Scientist: The target is a DUF3006 domain-containing protein from Gammaproteobacteria.

Target sequence: MKFDMSIDDNYASFIDKESGEAVFVESFDNVDFEVRIGTVTDSQEAGIIRAKTSDELNTKLEEVFRKFKGK

Starting nanobody, numbered sequentially along the chain: QVQLQESGGGLEQAGDSLRLSCAASGLIFSKYRMGWFRQAPGKEREFVAYIRSSSSTTYYTNSVKGRFTISRDNAKNTVYLQMNSLKPEDTAVYYCARPDPSGRARDPASIKYWGQGTQVTVSS

The predicted pose of the binder on its target:
Amino acid sequence: MKFDMSIDDNYASFIDKESGEAVFVESFDNVDFEVRIGTVTDSQEAGIIRAKTSDELNTKLEEVFRKFKGK
Amino acid sequence: QVQLQESGGGLEQAGDSLRLSCAASGLIFSKYRMGWFRQAPGKEREFVAYIRSSSSTTYYTNSVKGRFTISRDNAKNTVYLQMNSLKPEDTAVYYCARPDPSGRARDPASIKYWGQGTQVTVSS
């Protein structure tokens, strides 16, 4: 799954059509980004990312997703 | 079946405080983020406050920041809205809300379940 969220967006969704896996990211202040992982119908909180740039945000999203899958 | 039931609304004077409660049933409450919305006469429902399932993160619309506090008690399956320094412009029906798992918490169109609402009226 590839992540390309802008630091300026308050919401993004990333859905893998083949596996049905989904990642949802929401921010109210564009400093803290709440991550939920699961499917489009059932997801759980996977933590909060603090990031200052889009590159940092997307790198941390990859890390959070990898750690979630390893559990 | 999920049910959300608000209580605690009433008639208040400007400057007063009021605490709303929302009792939830038919769900594993501790798994879900929750919010409050309000609807003034002739207006659309608008976002008021949001709380994560863990209570670690809250957010408020600008007009209520510093006056309203959202909280939750997962053992009682209840979300609260403490409303301090009430103003006449806070007059509305207040709704407890559970966002869709895939939806935006601040968007009424993304709310999966609504309560029936409780009226708050603030006179000057």

Every structure and outcome here is a computed prediction, with no measurement behind it.

Tell me whether the binder's Ser53→Asn variant is predicted to gain or lose affinity for the target.

Colleague: Neither; predicted affinity is about the same. Ser53, in CDR2, makes both a backbone and a side-chain hydrogen bond with the target's Glu45. Asparagine keeps the backbone bond and rests against the glutamate in place of the other, apparently an even trade. The starting design remains the running best.

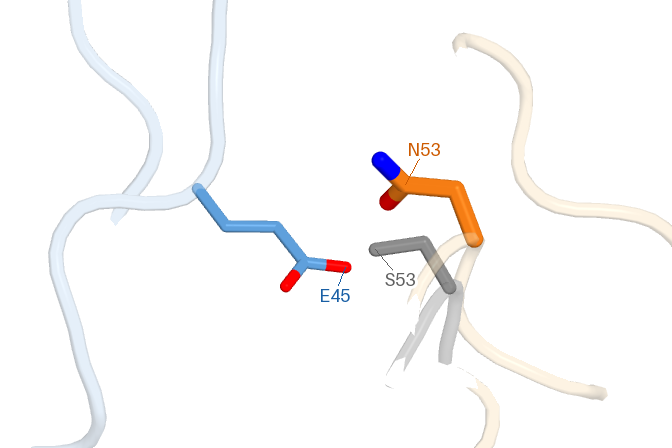
Ser53→Asn beside the target's Glu45, with the old side chain in gray, the new one in orange and target residues in blue. Each close-up shows one of several predicted models, with close polar atoms joined by dashes; a bond that most other predictions lack is treated as absent in the text.

Scientist: Is the Arg52→Asn variant predicted to strengthen or weaken binding?

Colleague: Predicted to strengthen it. Arg52, also in CDR2, forms salt bridges with the target's Glu34 and Glu45 and lies against both and Ile48. Asparagine touches and hydrogen-bonds to the two glutamates. The binder's Ser54 gains hydrogen bonds to Glu45 and its Ala105 meets the target's Phe28, though its Ser102 loses the target's Val40. The shorter side chain may let CDR2 settle against the strand carrying Glu45, outweighing the lost salt bridges. This design becomes the running best.

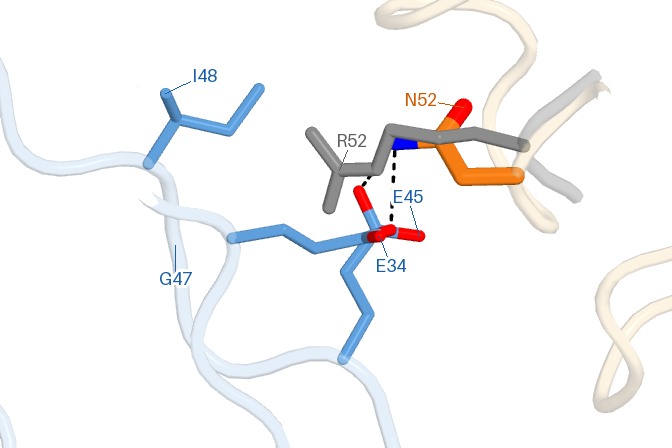
Arg52→Asn with the target's Glu34, Glu45, Gly47 and Ile48.

Scientist: What's the likely effect of Arg104→Val?

Colleague: Likely a loss in binding. Either side chain at this CDR3 position leans on the target's Tyr11. Elsewhere, the binder's Arg106 gains a hydrogen bond to the target's Asn10, while Ala105 loses its contact with Phe28. Arginine's long side chain may cover the tyrosine ring better than a short, branched one, though the contacts don't establish that. Arg104 stays.

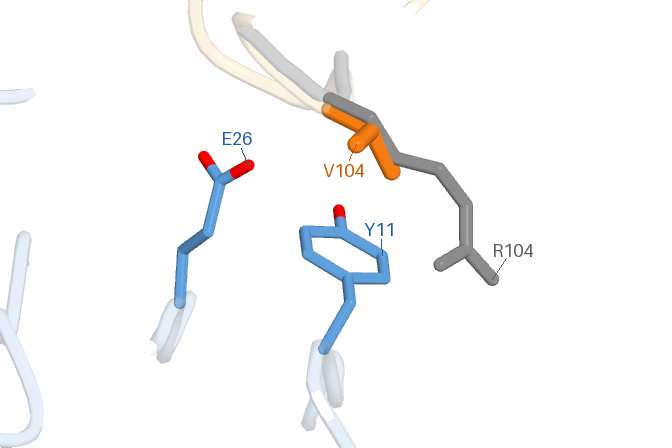
Arg104→Val with the target's Tyr11 and Glu26.

Scientist: Is predicted binding diminished in the Gly103→Leu variant?

Colleague: Yes, diminished. Gly103 in CDR3 only grazes the target's Tyr11, Glu26 and Arg36, and leucine merely brushes the first two. Meanwhile the binder's Pro101 comes away from the target's Thr41, and Ala105 from Phe28. The added bulk seems to disturb the loop without making a useful contact, so glycine is kept.

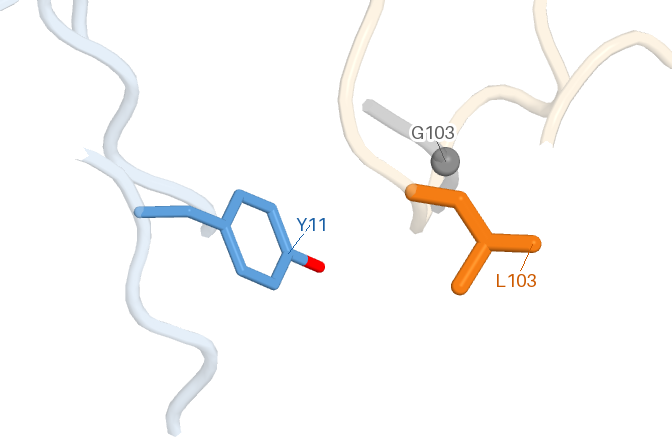
Gly103→Leu next to the target's Tyr11.

Scientist: After Arg106→Phe, is the binder expected to bind more or less avidly?

Colleague: Less avidly, the prediction suggests. Arg106 in CDR3 lies against the target's Phe28. Phenylalanine keeps that contact and adds one with the target's Glu26, while Ala105 again loses Phe28. Pairing two aromatic rings sounds attractive, but a nonpolar ring may be a poor neighbor for the charged glutamate. The running best keeps Arg106.

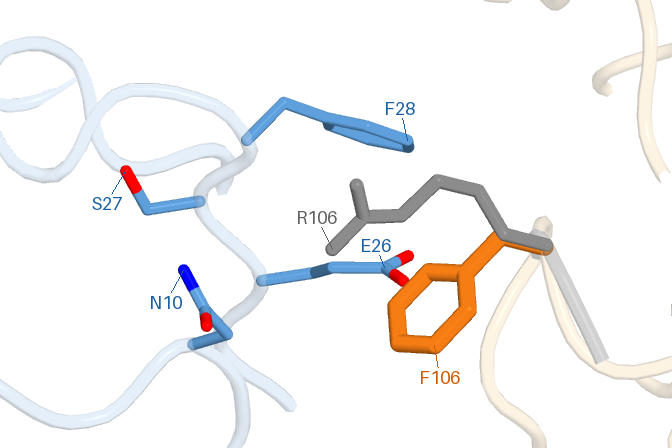
Arg106→Phe with the target's Asn10, Glu26, Ser27 and Phe28.

Scientist: Does Pro101→Val hurt the binder's predicted binding?

Colleague: No, it is predicted to help greatly. Pro101 in CDR3 makes a backbone hydrogen bond with the target's Arg36 and touches Thr41. Valine preserves that bond and nestles against Val40, Thr41 and Asp42, all in one target loop. Freed from proline's ring, the position probably fits this loop more fully. The Ala105 contact with Phe28 disappears here too, so its loss is a weak explanation for the earlier setbacks. The running best now carries Arg52→Asn/Pro101→Val.

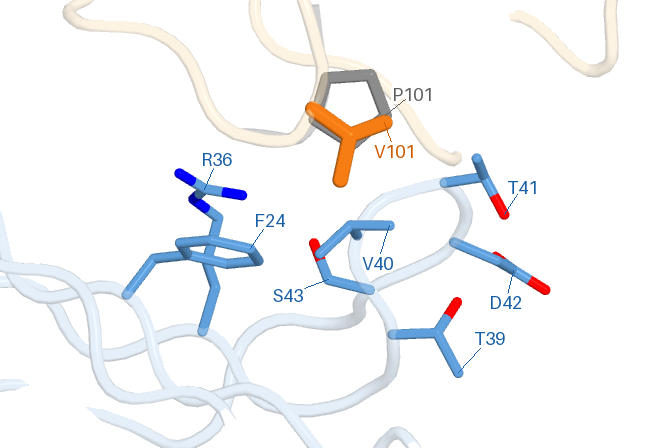
Pro101→Val with the target's Phe24, Arg36 and the stretch from Thr39 to Ser43.

Scientist: Tell me whether the Tyr59→Val variant gains or loses predicted affinity.

Colleague: Neither; it is essentially unchanged in the prediction. Tyr59 in CDR2 sits against the target's Phe28, as does valine, and the binder's Ala105 regains its contact with that ring. A smaller nonpolar side chain seems sufficient here. With no clear gain, Tyr59 stays.

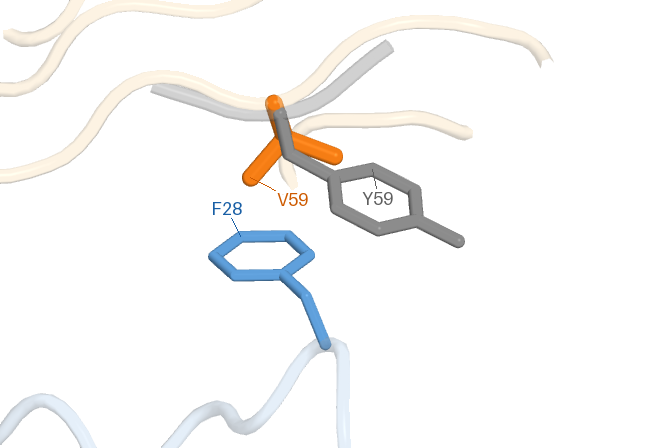
Tyr59→Val beside the target's Phe28.

Scientist: Is Tyr50→Asp predicted to strengthen or weaken binding?

Colleague: Predicted to weaken it severely. Tyr50 in CDR2 both lies against the target's Phe28 and hydrogen-bonds to its Glu34. With aspartate, the binder cannot be reliably placed on the target, so there are no new contacts to read. Presumably removing the ring and bringing a negative charge near Glu34 spoils both interactions. The substitution is dropped.

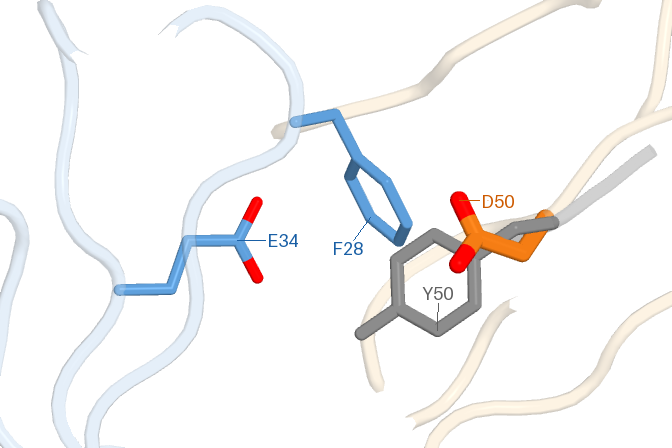
Tyr50→Asp with the target's Phe28 and Glu34.

Scientist: What's the likely effect of Asn52→Asp?

Colleague: Likely a large loss in binding. In the running best, Asn52 hydrogen-bonds to the target's Glu45, and with aspartate no dependable binding arrangement emerges. The two side chains have nearly the same shape, which points to chemistry: an amide can donate a hydrogen bond to glutamate, whereas a carboxylate repels it. Asn52 is retained.

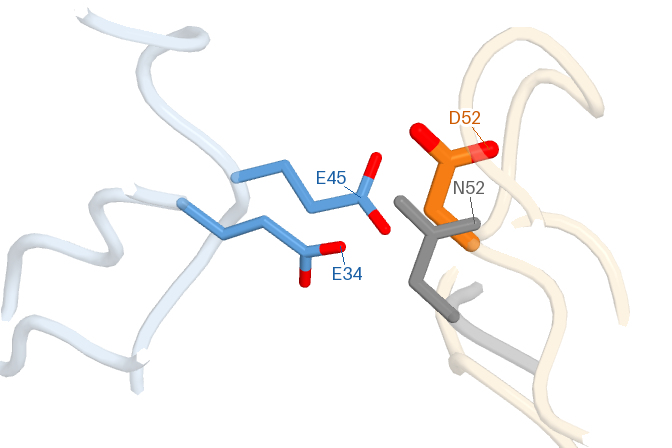
Asn52→Asp with the target's Glu34 and Glu45.

Scientist: Is binding expected to be diminished in the Arg33→Leu variant?

Colleague: Yes, sharply diminished in the prediction. Arg33 in CDR1 forms a salt bridge with the target's Glu26 and lies against its Arg36, despite their like charges. Leucine leaves the binder's placement uncertain. I infer that pairing with Glu26 is worth much more than any relief from repulsion, and Arg33 stays.

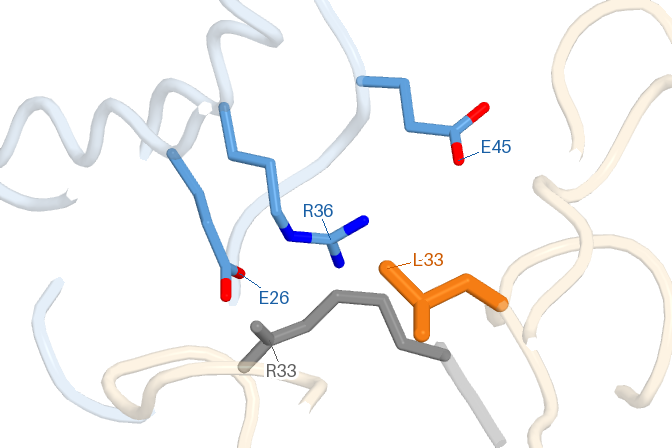
Arg33→Leu with the target's Glu26, Arg36 and Glu45.

Scientist: After Val101→Asn, does the modelled binder bind more or less avidly?

Colleague: Apparently neither; predicted binding looks unchanged. Asparagine keeps valine's backbone bond to the target's Arg36 and its contacts with Thr41 and Asp42. It gives up the nonpolar contact with Val40, but hydrogen-bonds to the backbone of Thr39, Val40 and Ser43, and to the Ser43 side chain. This target loop seems to accept either nonpolar packing or hydrogen bonding. Valine stays in the running best.

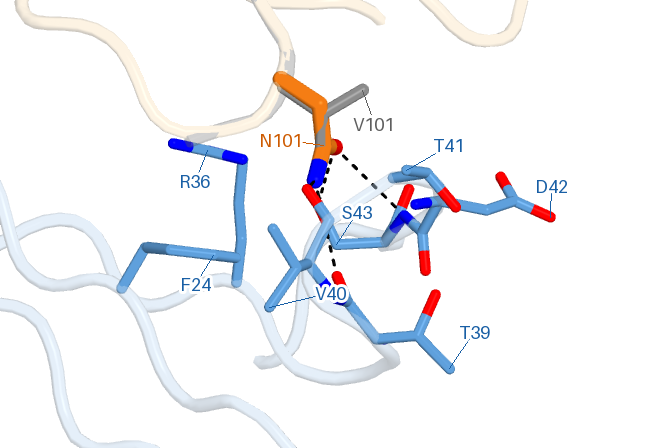
Val101→Asn with the target's Phe24, Arg36 and residues Thr39 through Ser43.

Scientist: Is Gly103→Ala predicted to hurt binding?

Colleague: Yes, it hurts predicted binding. Of glycine's faint contacts with the target's Tyr11, Glu26 and Arg36, alanine retains only the first. Since a methyl group fares poorly, as leucine does, CDR3 may need either the empty space or a backbone shape that glycine adopts most easily. Gly103 is kept.

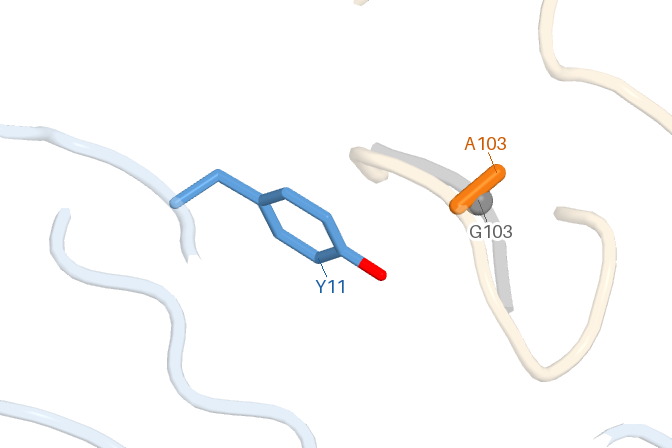
Gly103→Ala next to the target's Tyr11.

Scientist: Tell me whether the Ser54→Asp variant is expected to gain or lose affinity.

Colleague: It loses predicted affinity. Ser54 in CDR2 holds the target's Glu45 through backbone and side-chain hydrogen bonds, while aspartate makes no lasting contact with the target. As at position 52, a negative charge is probably unwelcome beside that glutamate. Serine stays.

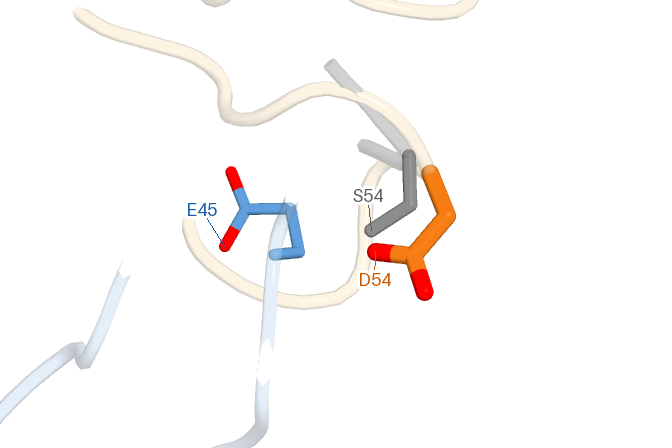
Ser54→Asp beside the target's Glu45.

Scientist: Is the Ser56→Gly variant predicted to bind more strongly or more weakly?

Colleague: Predicted to bind much more weakly. Ser56 in CDR2 only skims the target's Glu45 and Ile48, and glycine has no persistent contact. So small a change in contacts doesn't explain so large a loss. One possibility is that glycine loosens the loop that presents the binder's residues 52 to 54. The running best is unchanged.

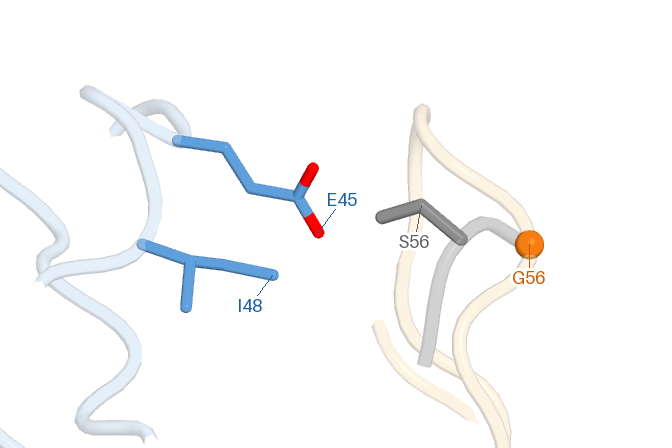
Ser56→Gly with the target's Glu45 and Ile48.

Scientist: What's the likely effect of Asn52→Val?

Colleague: Likely a steep loss in binding. Valine touches the target's Glu45 but cannot replace asparagine's hydrogen bond, and a new contact between the binder's Phe47 and the target's Phe28 doesn't compensate. Taken with arginine and aspartate, this suggests that position 52 suits a compact, neutral hydrogen-bond donor. Asn52 remains.

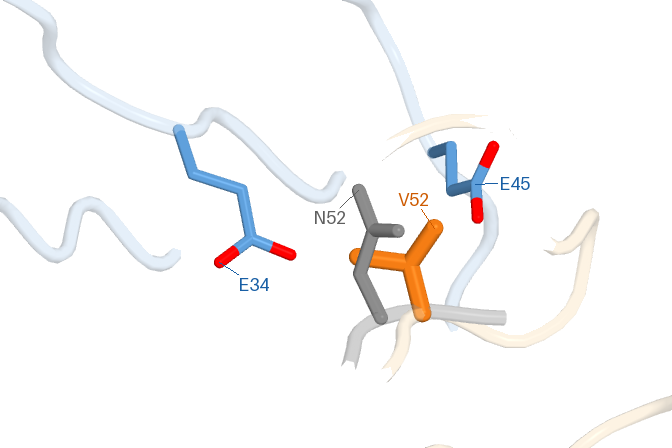
Asn52→Val with the target's Glu34 and Glu45.

Scientist: Is predicted binding diminished in the Arg106→Asn variant?

Colleague: No, it is undiminished, though no better. Asparagine rests against the target's Phe28 just as arginine does, so the positive charge appears dispensable. Both polar residues are tolerated where phenylalanine is not, although that substitution was made with Pro101 still in place. Arg106 stays.

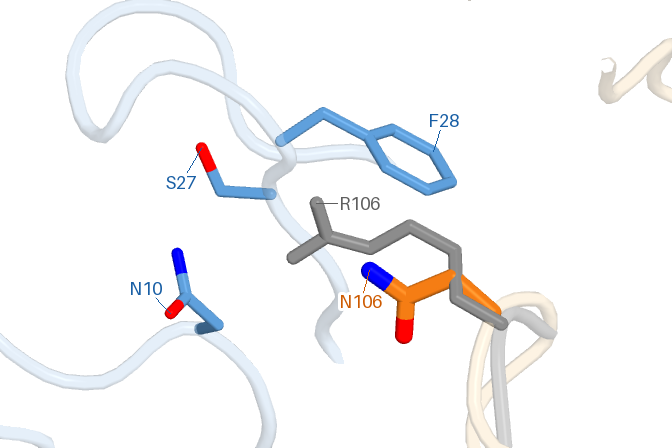
Arg106→Asn with the target's Asn10, Ser27 and Phe28.

Scientist: After Ala105→Arg, is the binder expected to bind more or less avidly?

Colleague: Far less avidly, by the prediction. Ala105 in CDR3 makes a backbone hydrogen bond with the target's Glu26. Arginine might seem a natural partner for that glutamate, yet the variant yields no trustworthy model of the complex. There is probably too little room for a long side chain where the backbone approaches so closely. Alanine is kept.

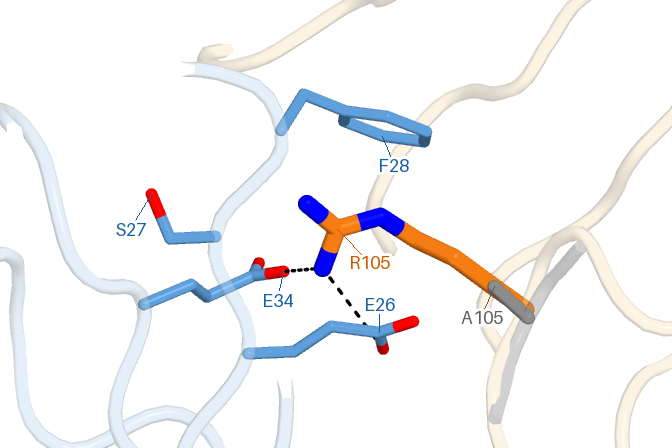
Ala105→Arg with the target's Glu26, Ser27, Phe28 and Glu34.

Scientist: Which design is best overall?

Colleague: The one carrying Arg52→Asn/Pro101→Val. It is predicted to bind far better than the starting nanobody, and its interface is modelled with confidence.

Its sequence is: QVQLQESGGGLEQAGDSLRLSCAASGLIFSKYRMGWFRQAPGKEREFVAYINSSSSTTYYTNSVKGRFTISRDNAKNTVYLQMNSLKPEDTAVYYCARPDVSGRARDPASIKYWGQGTQVTVSS

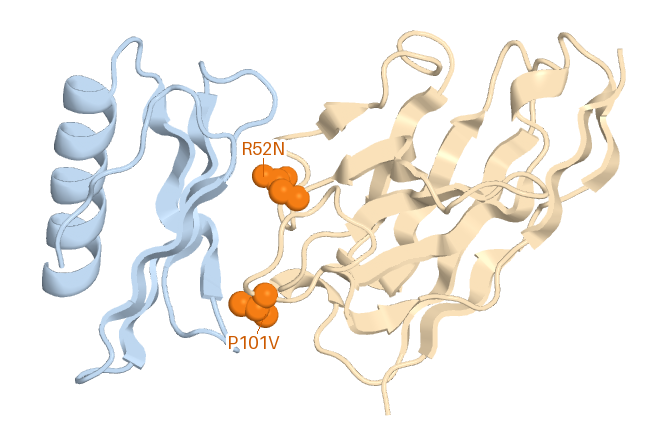
The final complex, with the target in pale blue, the binder in pale orange and the side chains that differ from the start as orange spheres.

Scientist: So what does this target want from a binder?

Colleague: The predictions favor neutral hydrogen-bond donors around the target's Glu45, supplied by the binder's Asn52, Ser53 and Ser54, with serine retained at 56. They favor Arg33 to pair with the target's Glu26, and Tyr50 to span its Phe28 and Glu34. At binder position 101, valine or asparagine suits the target's stretch from Thr39 to Ser43. The rest of CDR3 does best with small Gly103 and Ala105, and with Arg104 against the target's Tyr11.

The binder's Ser102 also meets the target's Tyr11 and Phe24, its Thr57 meets Phe28, and its Lys31 pairs with Asp42, but their importance is untested. There is some latitude around Phe28, where binder position 59 accepts valine and 106 accepts asparagine.

The predictions disfavor acidic side chains at binder positions 50, 52 and 54, near the target's glutamates, and nonpolar replacements at 33, 52, 104 and 106. They also argue against glycine at 56 and added bulk at 103 or 105.